# Reshaping an antibody Fv against a TFIIB cyclin-like domain

The starting design is an antibody Fv that sits across two parts of its target, the cyclin-like domain of a transcription factor TFIIB protein from flowering plants. All structures and binding outcomes here come from computation, and none has been measured.

Target: MFVWNKSITPCRRSTISVAAAVIYIISQLSDERKLLKDISLATGVAEGTIRNSYKYLYPYVSRLIPSWYAKEEDLKNLSSP

Starting design: VH: EVQLVQSGAEVKKPGASVKVSCKASGYSPGSPYIHWVRQAPGQGLEWMGRINLKSGATNYAQKFQGRVTMTRDTSISTAYMELSRLRSDDTAVYYCARKSLLYWGQGTLVTVSS VL: QSVLTQPPSVSEAPRQRVTISCSGSSSNIERNYVHWYQQLPGKAPKLLIYYNDNRSAGVSDRFSGSKSGTSASLAISGLQSEDEADYYCAALDSSTKRAVFGGGTKLTVL

Folding the sequences together gives this model.
Amino acid sequence: MFVWNKSITPCRRSTISVAAAVIYIISQLSDERKLLKDISLATGVAEGTIRNSYKYLYPYVSRLIPSWYAKEEDLKNLSSP
Amino acid sequence: EVQLVQSGAEVKKPGASVKVSCKASGYSPGSPYIHWVRQAPGQGLEWMGRINLKSGATNYAQKFQGRVTMTRDTSISTAYMELSRLRSDDTAVYYCARKSLLYWGQGTLVTVSS
Amino acid sequence: QSVLTQPPSVSEAPRQRVTISCSGSSSNIERNYVHWYQQLPGKAPKLLIYYNDNRSAGVSDRFSGSKSGTSASLAISGLQSEDEADYYCAALDSSTKRAVFGGGTKLTVL
């Protein structure tokens, strides 16, 4: 189960934009990382908007991603925002 | 810390089987696949197959279908690759890898000679 | 009979720049990330570039990766004798659900 925490997002960001960025994070931590383009097509959220939401979520990834899904060393392989 | 530690080198005769182990310390449930890749002396990298460490599901390269068996033991986070009916051209270093080939084990030399 | 096509060898003078190409298809390079490995003589392959253009820890900024369409490239600038190695590209293939490799490129620094 993946945790969504609205308290860490800017007040002007849409819920779907944050969700798309969480999907991008989860995808990077999986066996088959998806291209940002594919996530954009699937969610209807523009790539730039996903990148912006990712930038804001990046400092909080250790709190967003449960330890049962990915370990701290796995988080080092996330793309820099 | 993510590490893949493989069993030691083996010397086998033609017709025998070999079973190589790969322990995945720091296993992440979201990334359960272990790939097996080999490299014969002077040759390139050759994908043999993969196993889902959690479910046990496998996918083998056609060249090895019928000779390779990949298994796992979830209690110790270990994958196994067994190659049967060995021939001299199976002499190679065998690697396990995970996370779309980002992390590799140290390699296991299997020598097949009469 | 590698799935991804690399030139078998490339060579260039010290301090110059070389590129190594990796040609694939829509089901692998275009739709998936490309990784590059360096293999020094007698050693195991070492991850050099991952997810198209990210350098592994400790890898010099002389190494860079790029991708366009169904092709990927590894560029090495300021060539040094220590760069002599075999270089492999790799990607997942969505249609076959397997990992695919290039045949490797031997780099010689003349």

Residues are numbered sequentially along each chain. Antibody residues are labelled heavy or light, and the rest belong to the target.

The first part is a charged loop running from L29 to L35. Heavy S31, Y33 and S100 hydrogen-bond to D31, heavy R50 forms a salt bridge with E32, and light Y33 and Y51 lie against R33. The second runs from W68 into a helix, where the heavy chain reaches E73, D74 and N77. Each step modifies the current lead and is compared with it.

## Step 1: heavy Y33V + heavy K99R + heavy Y103L + light Y33F

Heavy Y33 rests on D31, heavy K99 bonds to the L29 backbone, and heavy Y103 bonds to N77. Light Y33 covers R33, K34 and L35, hydrogen-bonding to R33 and the K34 backbone.

The combination is predicted to weaken binding. No reliable pose emerges, and although lost tyrosine hydroxyls may contribute, no single swap can be blamed. The starting design remains the lead.

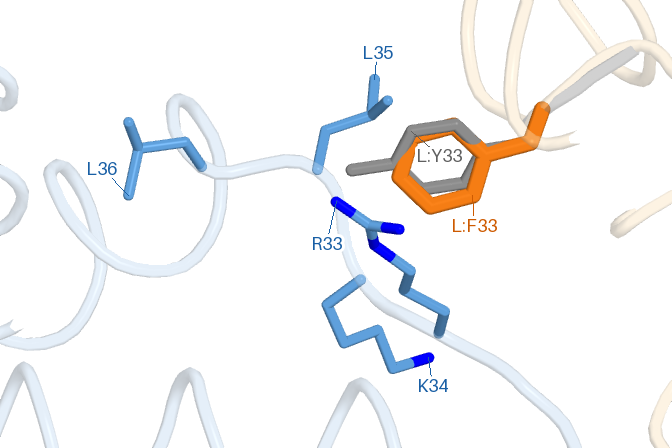
Light Y33F, laid onto the earlier pose, near R33, K34, L35 and L36, with the old side chain gray, the new one orange and target residues blue. Each close-up shows one of several predicted models, with close polar atoms joined by dashes; the text follows the consensus of the predictions, so the two can differ.

## Step 2: heavy Y33L

This CDR-H1 tyrosine lies against D31 and bonds to it through its own backbone.

Leucine comes out ahead in the prediction and is carried forward. It preserves both interactions, suggesting that the ring is dispensable. Heavy S31 trades its hydrogen bond for close contact with S30 and D31, while the heavy R50 salt bridge and heavy K99 bond disappear. The smaller side chain may let the loop settle more comfortably.

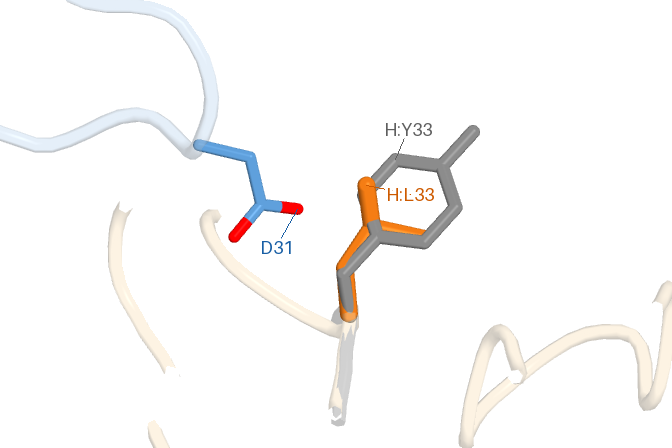
Heavy Y33L beside D31.

## Step 3: heavy Y27D

Heavy Y27, also in CDR-H1, only grazes K71.

The variant underperforms in silico and is dropped. It cannot be placed with confidence, so there is no evidence that the acid pairs with K71. A short, negative side chain here might unsettle the CDR.

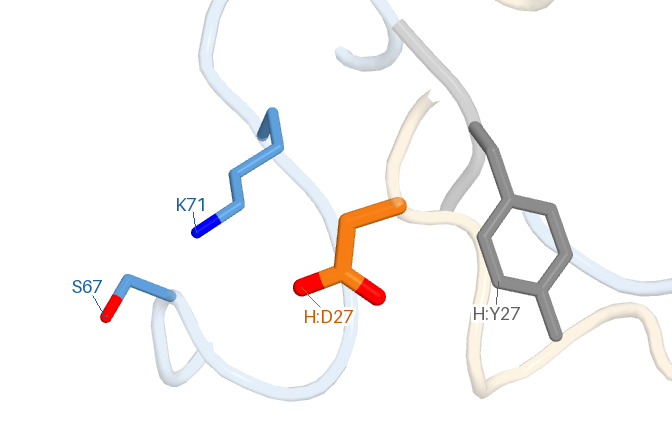
Heavy Y27D near S67 and K71.

## Step 4: light Y51L

In CDR-L2, light Y51 rests against R33.

This swap is predicted to weaken binding sharply, and the lead stays as it is. The pose becomes uncertain. Leucine offers neither a flat face nor a polar tip, both plausibly useful beside an arginine.

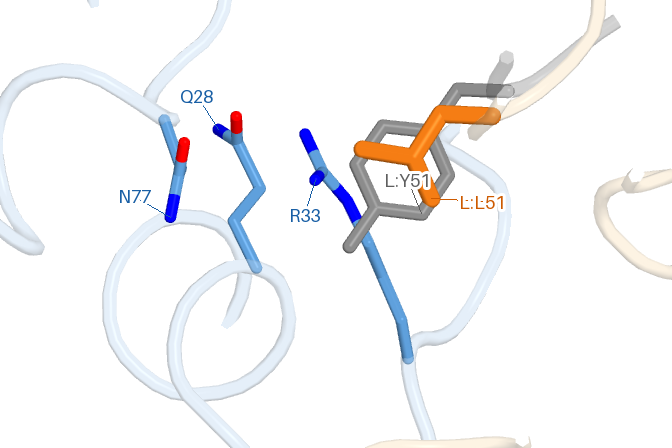
Light Y51L with Q28, R33 and N77.

## Step 5: heavy S31W

The small serine at heavy 31 in CDR-H1 sits against S30 and D31.

Tryptophan comes out far ahead in the prediction and joins the lead. It spreads over L29, S30, D31 and D74 and hydrogen-bonds to the S30 backbone. The pose shifts: heavy G30 moves its backbone bond from Y69 to D31, light Y50 bonds to N77, and heavy S28 and S100 lose their bonds. The large indole probably fills space between the target's loop and helix.

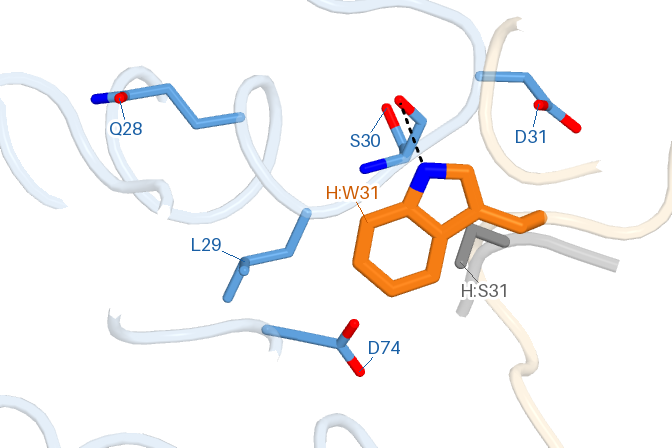
Heavy S31W among Q28, L29, S30, D31 and D74.

## Step 6: heavy G26D + heavy S100Y + light R31N

All three original residues are marginal contacts: heavy G26 with K71, heavy S100 with S30 and D31, and light R31 with L35 and D38.

Together the swaps are predicted to strengthen binding, and all are kept. Heavy D26 forms a salt bridge with K71, heavy Y100 lies against R33, and light N31 hydrogen-bonds to K37. Heavy L102 also meets N77. Each new side chain suits a basic partner, though their individual contributions are unknown.

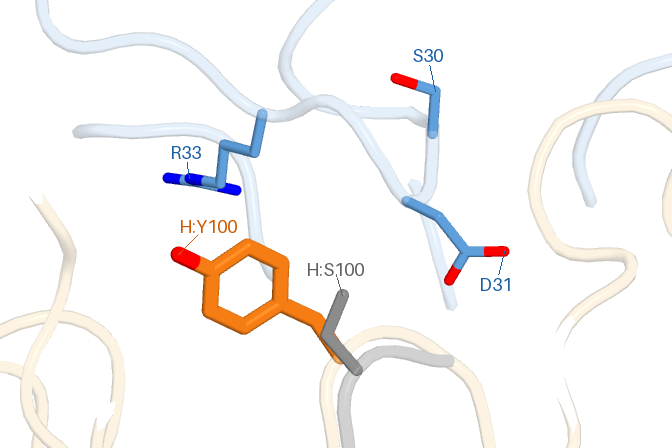
Heavy S100Y near S30, D31 and R33.

## Step 7: light Y51F

This swap removes only the hydroxyl from the CDR-L2 tyrosine lying on R33.

In silico, the variant underperforms by a wide margin and is set aside. Phenylalanine still rests on R33, and heavy W31 and Y100 even add contacts with A70 and D31. The contacts do not explain the loss. The hydroxyl seems to matter despite having no evident hydrogen bond to the target.

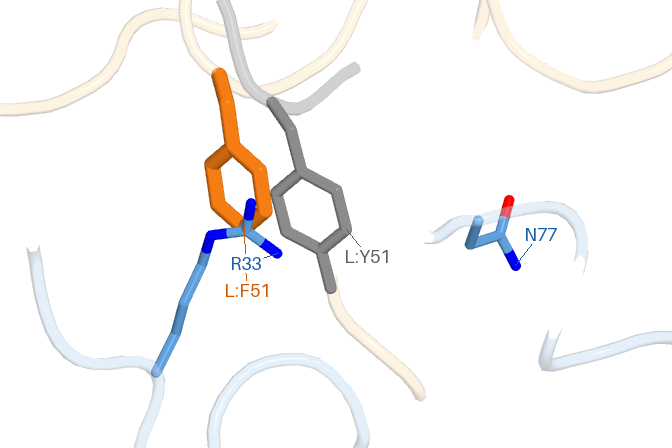
Light Y51F beside R33 and N77.

## Step 8: light Y51K

Here the ring against R33 gives way to a flexible, positive side chain.

Lysine falls far behind in the prediction, so tyrosine stays. The new residue leaves R33, lying along K76 and N77 and bonding to the K76 and L78 backbones. Meanwhile heavy W31 loses its bond to S30, and heavy L102 and Y103 release N77. Charge repulsion may drive lysine away from R33, and its new contacts apparently do not compensate.

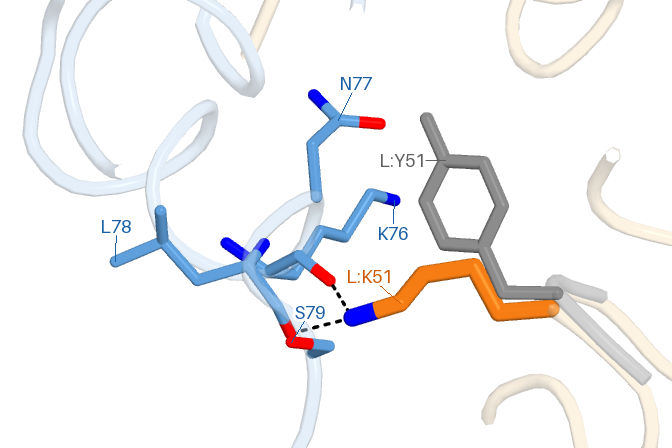
Light Y51K with K76, N77, L78 and S79, the old binder laid onto the new pose.

## Step 9: heavy W31S

Heavy W31 spans L29, S30, D31 and D74, and this swap restores the original serine.

The reversal is predicted to weaken binding greatly and is discarded. Serine reaches only S30 and D31. Heavy S28 and G30 resume their original bonds to D74 and Y69, while heavy D26 loses its close contact with K71. Tryptophan thus appears to position the whole CDR.

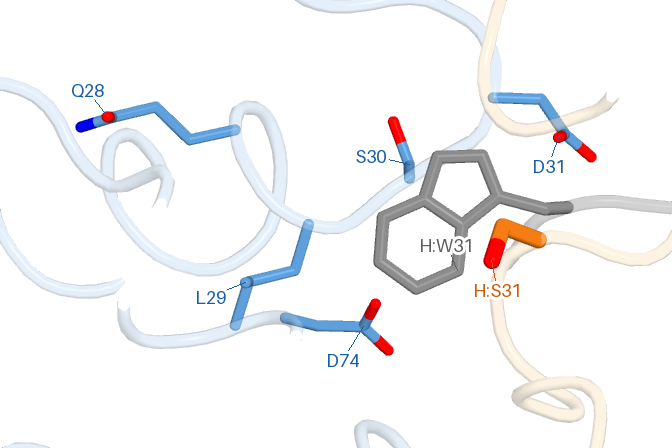
Heavy W31S among Q28, L29, S30, D31 and D74.

## Step 10: heavy W31G

Glycine removes the side chain that joins the target's loop to D74 and bonds to S30.

This variant comes out far behind in the prediction, with no dependable pose. An unfilled space and a more flexible backbone are likely causes. The lead keeps tryptophan.

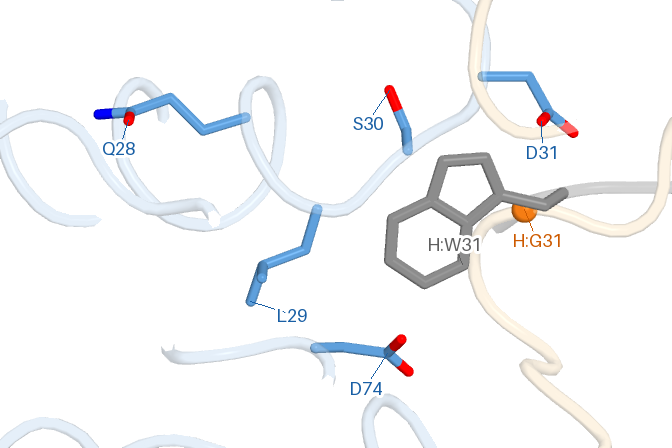
Heavy W31G near Q28, L29, S30, D31 and D74.

## Step 11: heavy D26G + heavy L33P + heavy Y103N + light Y51G

In the current lead, heavy D26 pairs with K71, heavy L33 makes a backbone bond to D31, heavy Y103 bonds to N77, and light Y51 rests on R33.

The set underperforms badly in silico and is not adopted. Its placement is unresolved. Proline lacks a backbone NH and glycine cannot cover R33, but these possible causes cannot be separated from the other swaps.

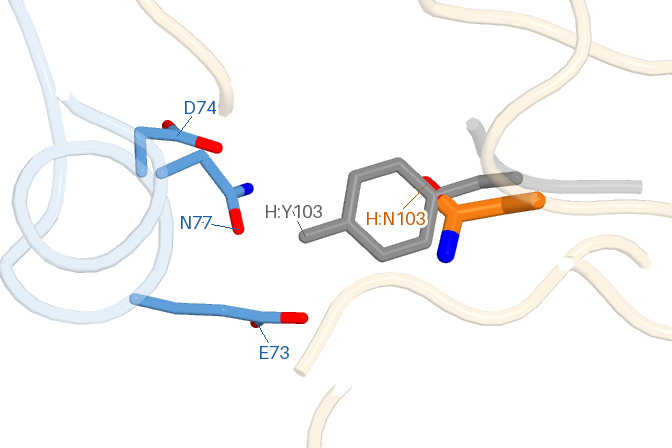
Heavy Y103N, laid onto the earlier pose, near E73, D74 and N77.

## Step 12: light Y33E

This CDR-L1 tyrosine stretches across R33, K34 and L35 and bonds to the K34 backbone.

Glutamate is predicted to weaken binding substantially, leaving the lead unchanged. It forms a salt bridge with R33 but gives up K34 and L35. The bonds from heavy W31 to S30 and light N31 to K37 also vanish. An exposed charge pair seems a poor substitute for broad coverage.

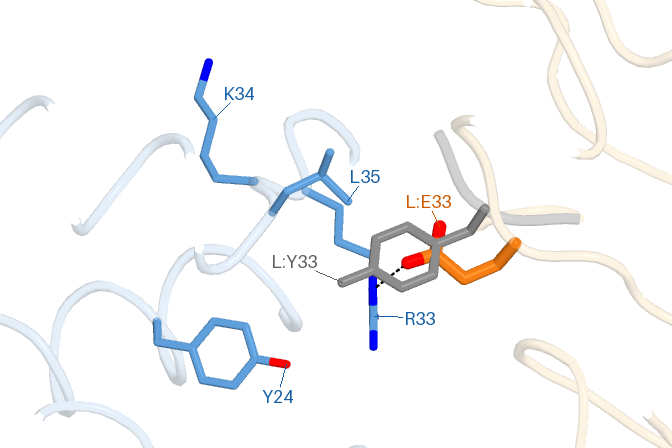
Light Y33E with Y24, R33, K34 and L35.

## Step 13: heavy Y27R + heavy K54I + heavy S55D + light N32T

Heavy Y27 in CDR-H1 and heavy K54 and S55 in CDR-H2 have no consistent target contact. Light N32 only brushes L35.

This variant outperforms the current lead in silico and replaces it. None of the new side chains gains a contact, but light K97 now forms a salt bridge with E32 and heavy Y100 extends onto D31. The benefit may be indirect, through loop shape or charge, and cannot be assigned to one swap.

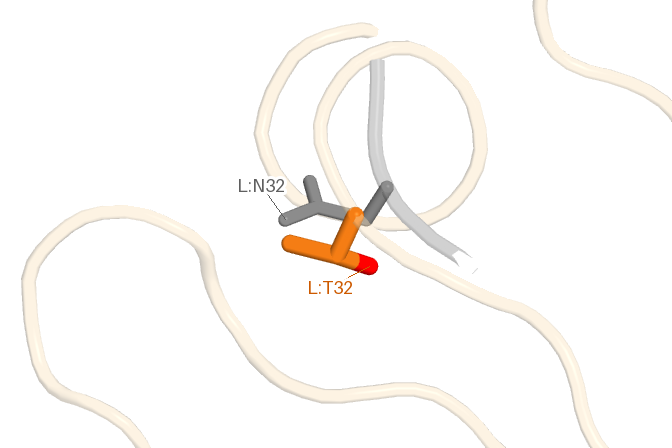
Light N32T, with no target residue close enough to be drawn.

## Step 14: heavy G30L + heavy Y100L + light Y50L

Heavy G30 bonds backbone to backbone with D31, heavy Y100 covers D31 and R33, and light Y50, a framework residue, rests on N77.

The leucines come out behind in the prediction and are left out. They retain those contacts, and heavy L30 adds S30 and Y69. However, heavy P29 parts from W68 and Y69, and heavy D26 from K71. Crowding in CDR-H1 or the loss of aromatic surface could be responsible.

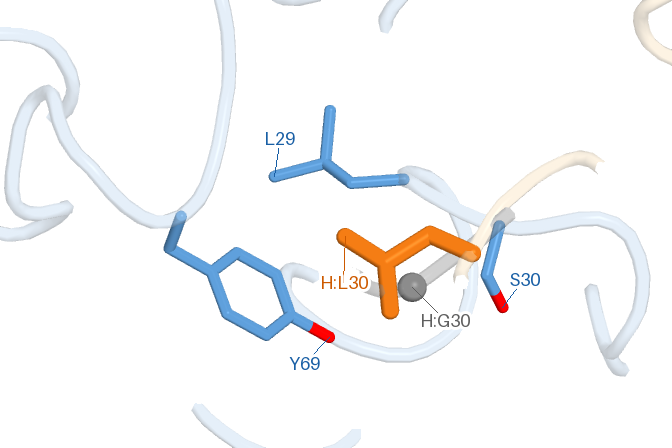
Heavy G30L near L29, S30 and Y69.

## Step 15: heavy D26G + heavy P32N + heavy Y100D + light Y33V

Heavy D26 lies against K71, and heavy P32 skims D31. Heavy Y100 and light Y33 together cover D31 and R33 through L35.

A large loss of binding is predicted, so the lead stands. Heavy N32 gains a backbone bond to D31, but heavy G26 disengages, and heavy D100 and light V33 hardly reach the target. Heavy W31 also loses much of its hold. Shrinking several side chains together probably leaves the target's loop poorly supported.

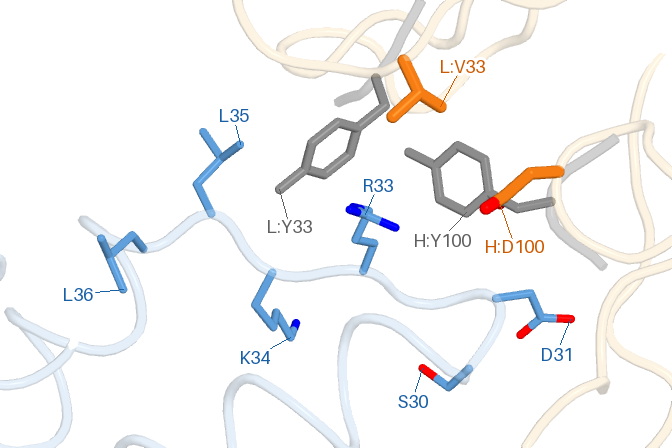
Light Y33V and heavy Y100D near S30, D31, R33, K34, L35 and L36.

## Step 16: light Y51W

The tyrosine on R33 is exchanged for a larger aromatic residue.

Tryptophan underperforms in silico and is not kept, though it costs less than leucine, phenylalanine or lysine did. It stays on R33 and bonds to the N77 backbone, while heavy Y103 loses a bond it now makes to E73. A ring bearing a polar group may suit this position, with tyrosine fitting most closely.

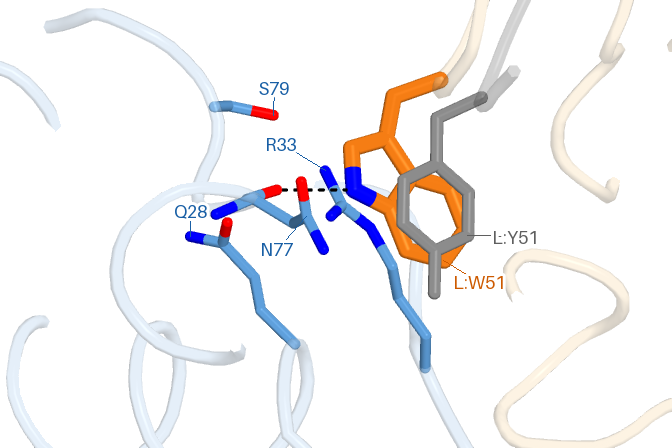
Light Y51W with Q28, R33, N77 and S79.

## The final design and what the target wants

The best design is the lead from step 13. It has a confidently modelled interface and comes out far ahead of the start in the prediction. It carries heavy G26D + Y27R + S31W + Y33L + K54I + S55D + S100Y and light R31N + N32T.

Final design: VH: EVQLVQSGAEVKKPGASVKVSCKASDRSPGWPLIHWVRQAPGQGLEWMGRINLIDGATNYAQKFQGRVTMTRDTSISTAYMELSRLRSDDTAVYYCARKYLLYWGQGTLVTVSS VL: QSVLTQPPSVSEAPRQRVTISCSGSSSNIENTYVHWYQQLPGKAPKLLIYYNDNRSAGVSDRFSGSKSGTSASLAISGLQSEDEADYYCAALDSSTKRAVFGGGTKLTVL

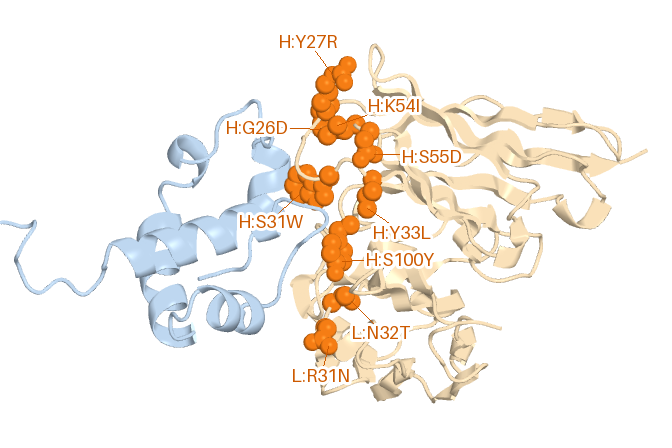
The final complex, with the target pale blue, the binder pale orange and side chains that differ from the start as orange spheres.

Above all, the predictions favor tryptophan at heavy 31, bridging the L29 to D31 stretch and D74. Beside it, heavy G30 and L33 hold D31 through backbone bonds, and leucine is preferred to tyrosine at heavy 33.

Around R33, they favor tyrosines. Light Y51 outperforms every replacement tried, light Y33 covers R33 through L35, and heavy Y100 adds another ring, although it was tested only alongside other swaps.

Supporting contacts, none tested alone, complete the modelled interface. Light K97 and heavy K99 pair with E32 and D74, heavy D26 meets K71, and heavy P29 rests on W68 and Y69. Heavy Q3 and Y103 bond to E73, while heavy L102 and light Y50 lie against N77.

The predictions argue against small residues at heavy 31, aspartate at heavy 27, and trading the light Y33 or Y51 rings for charges. On this highly charged surface, they favor broad side chains with a polar group over a new salt bridge gained at the expense of coverage.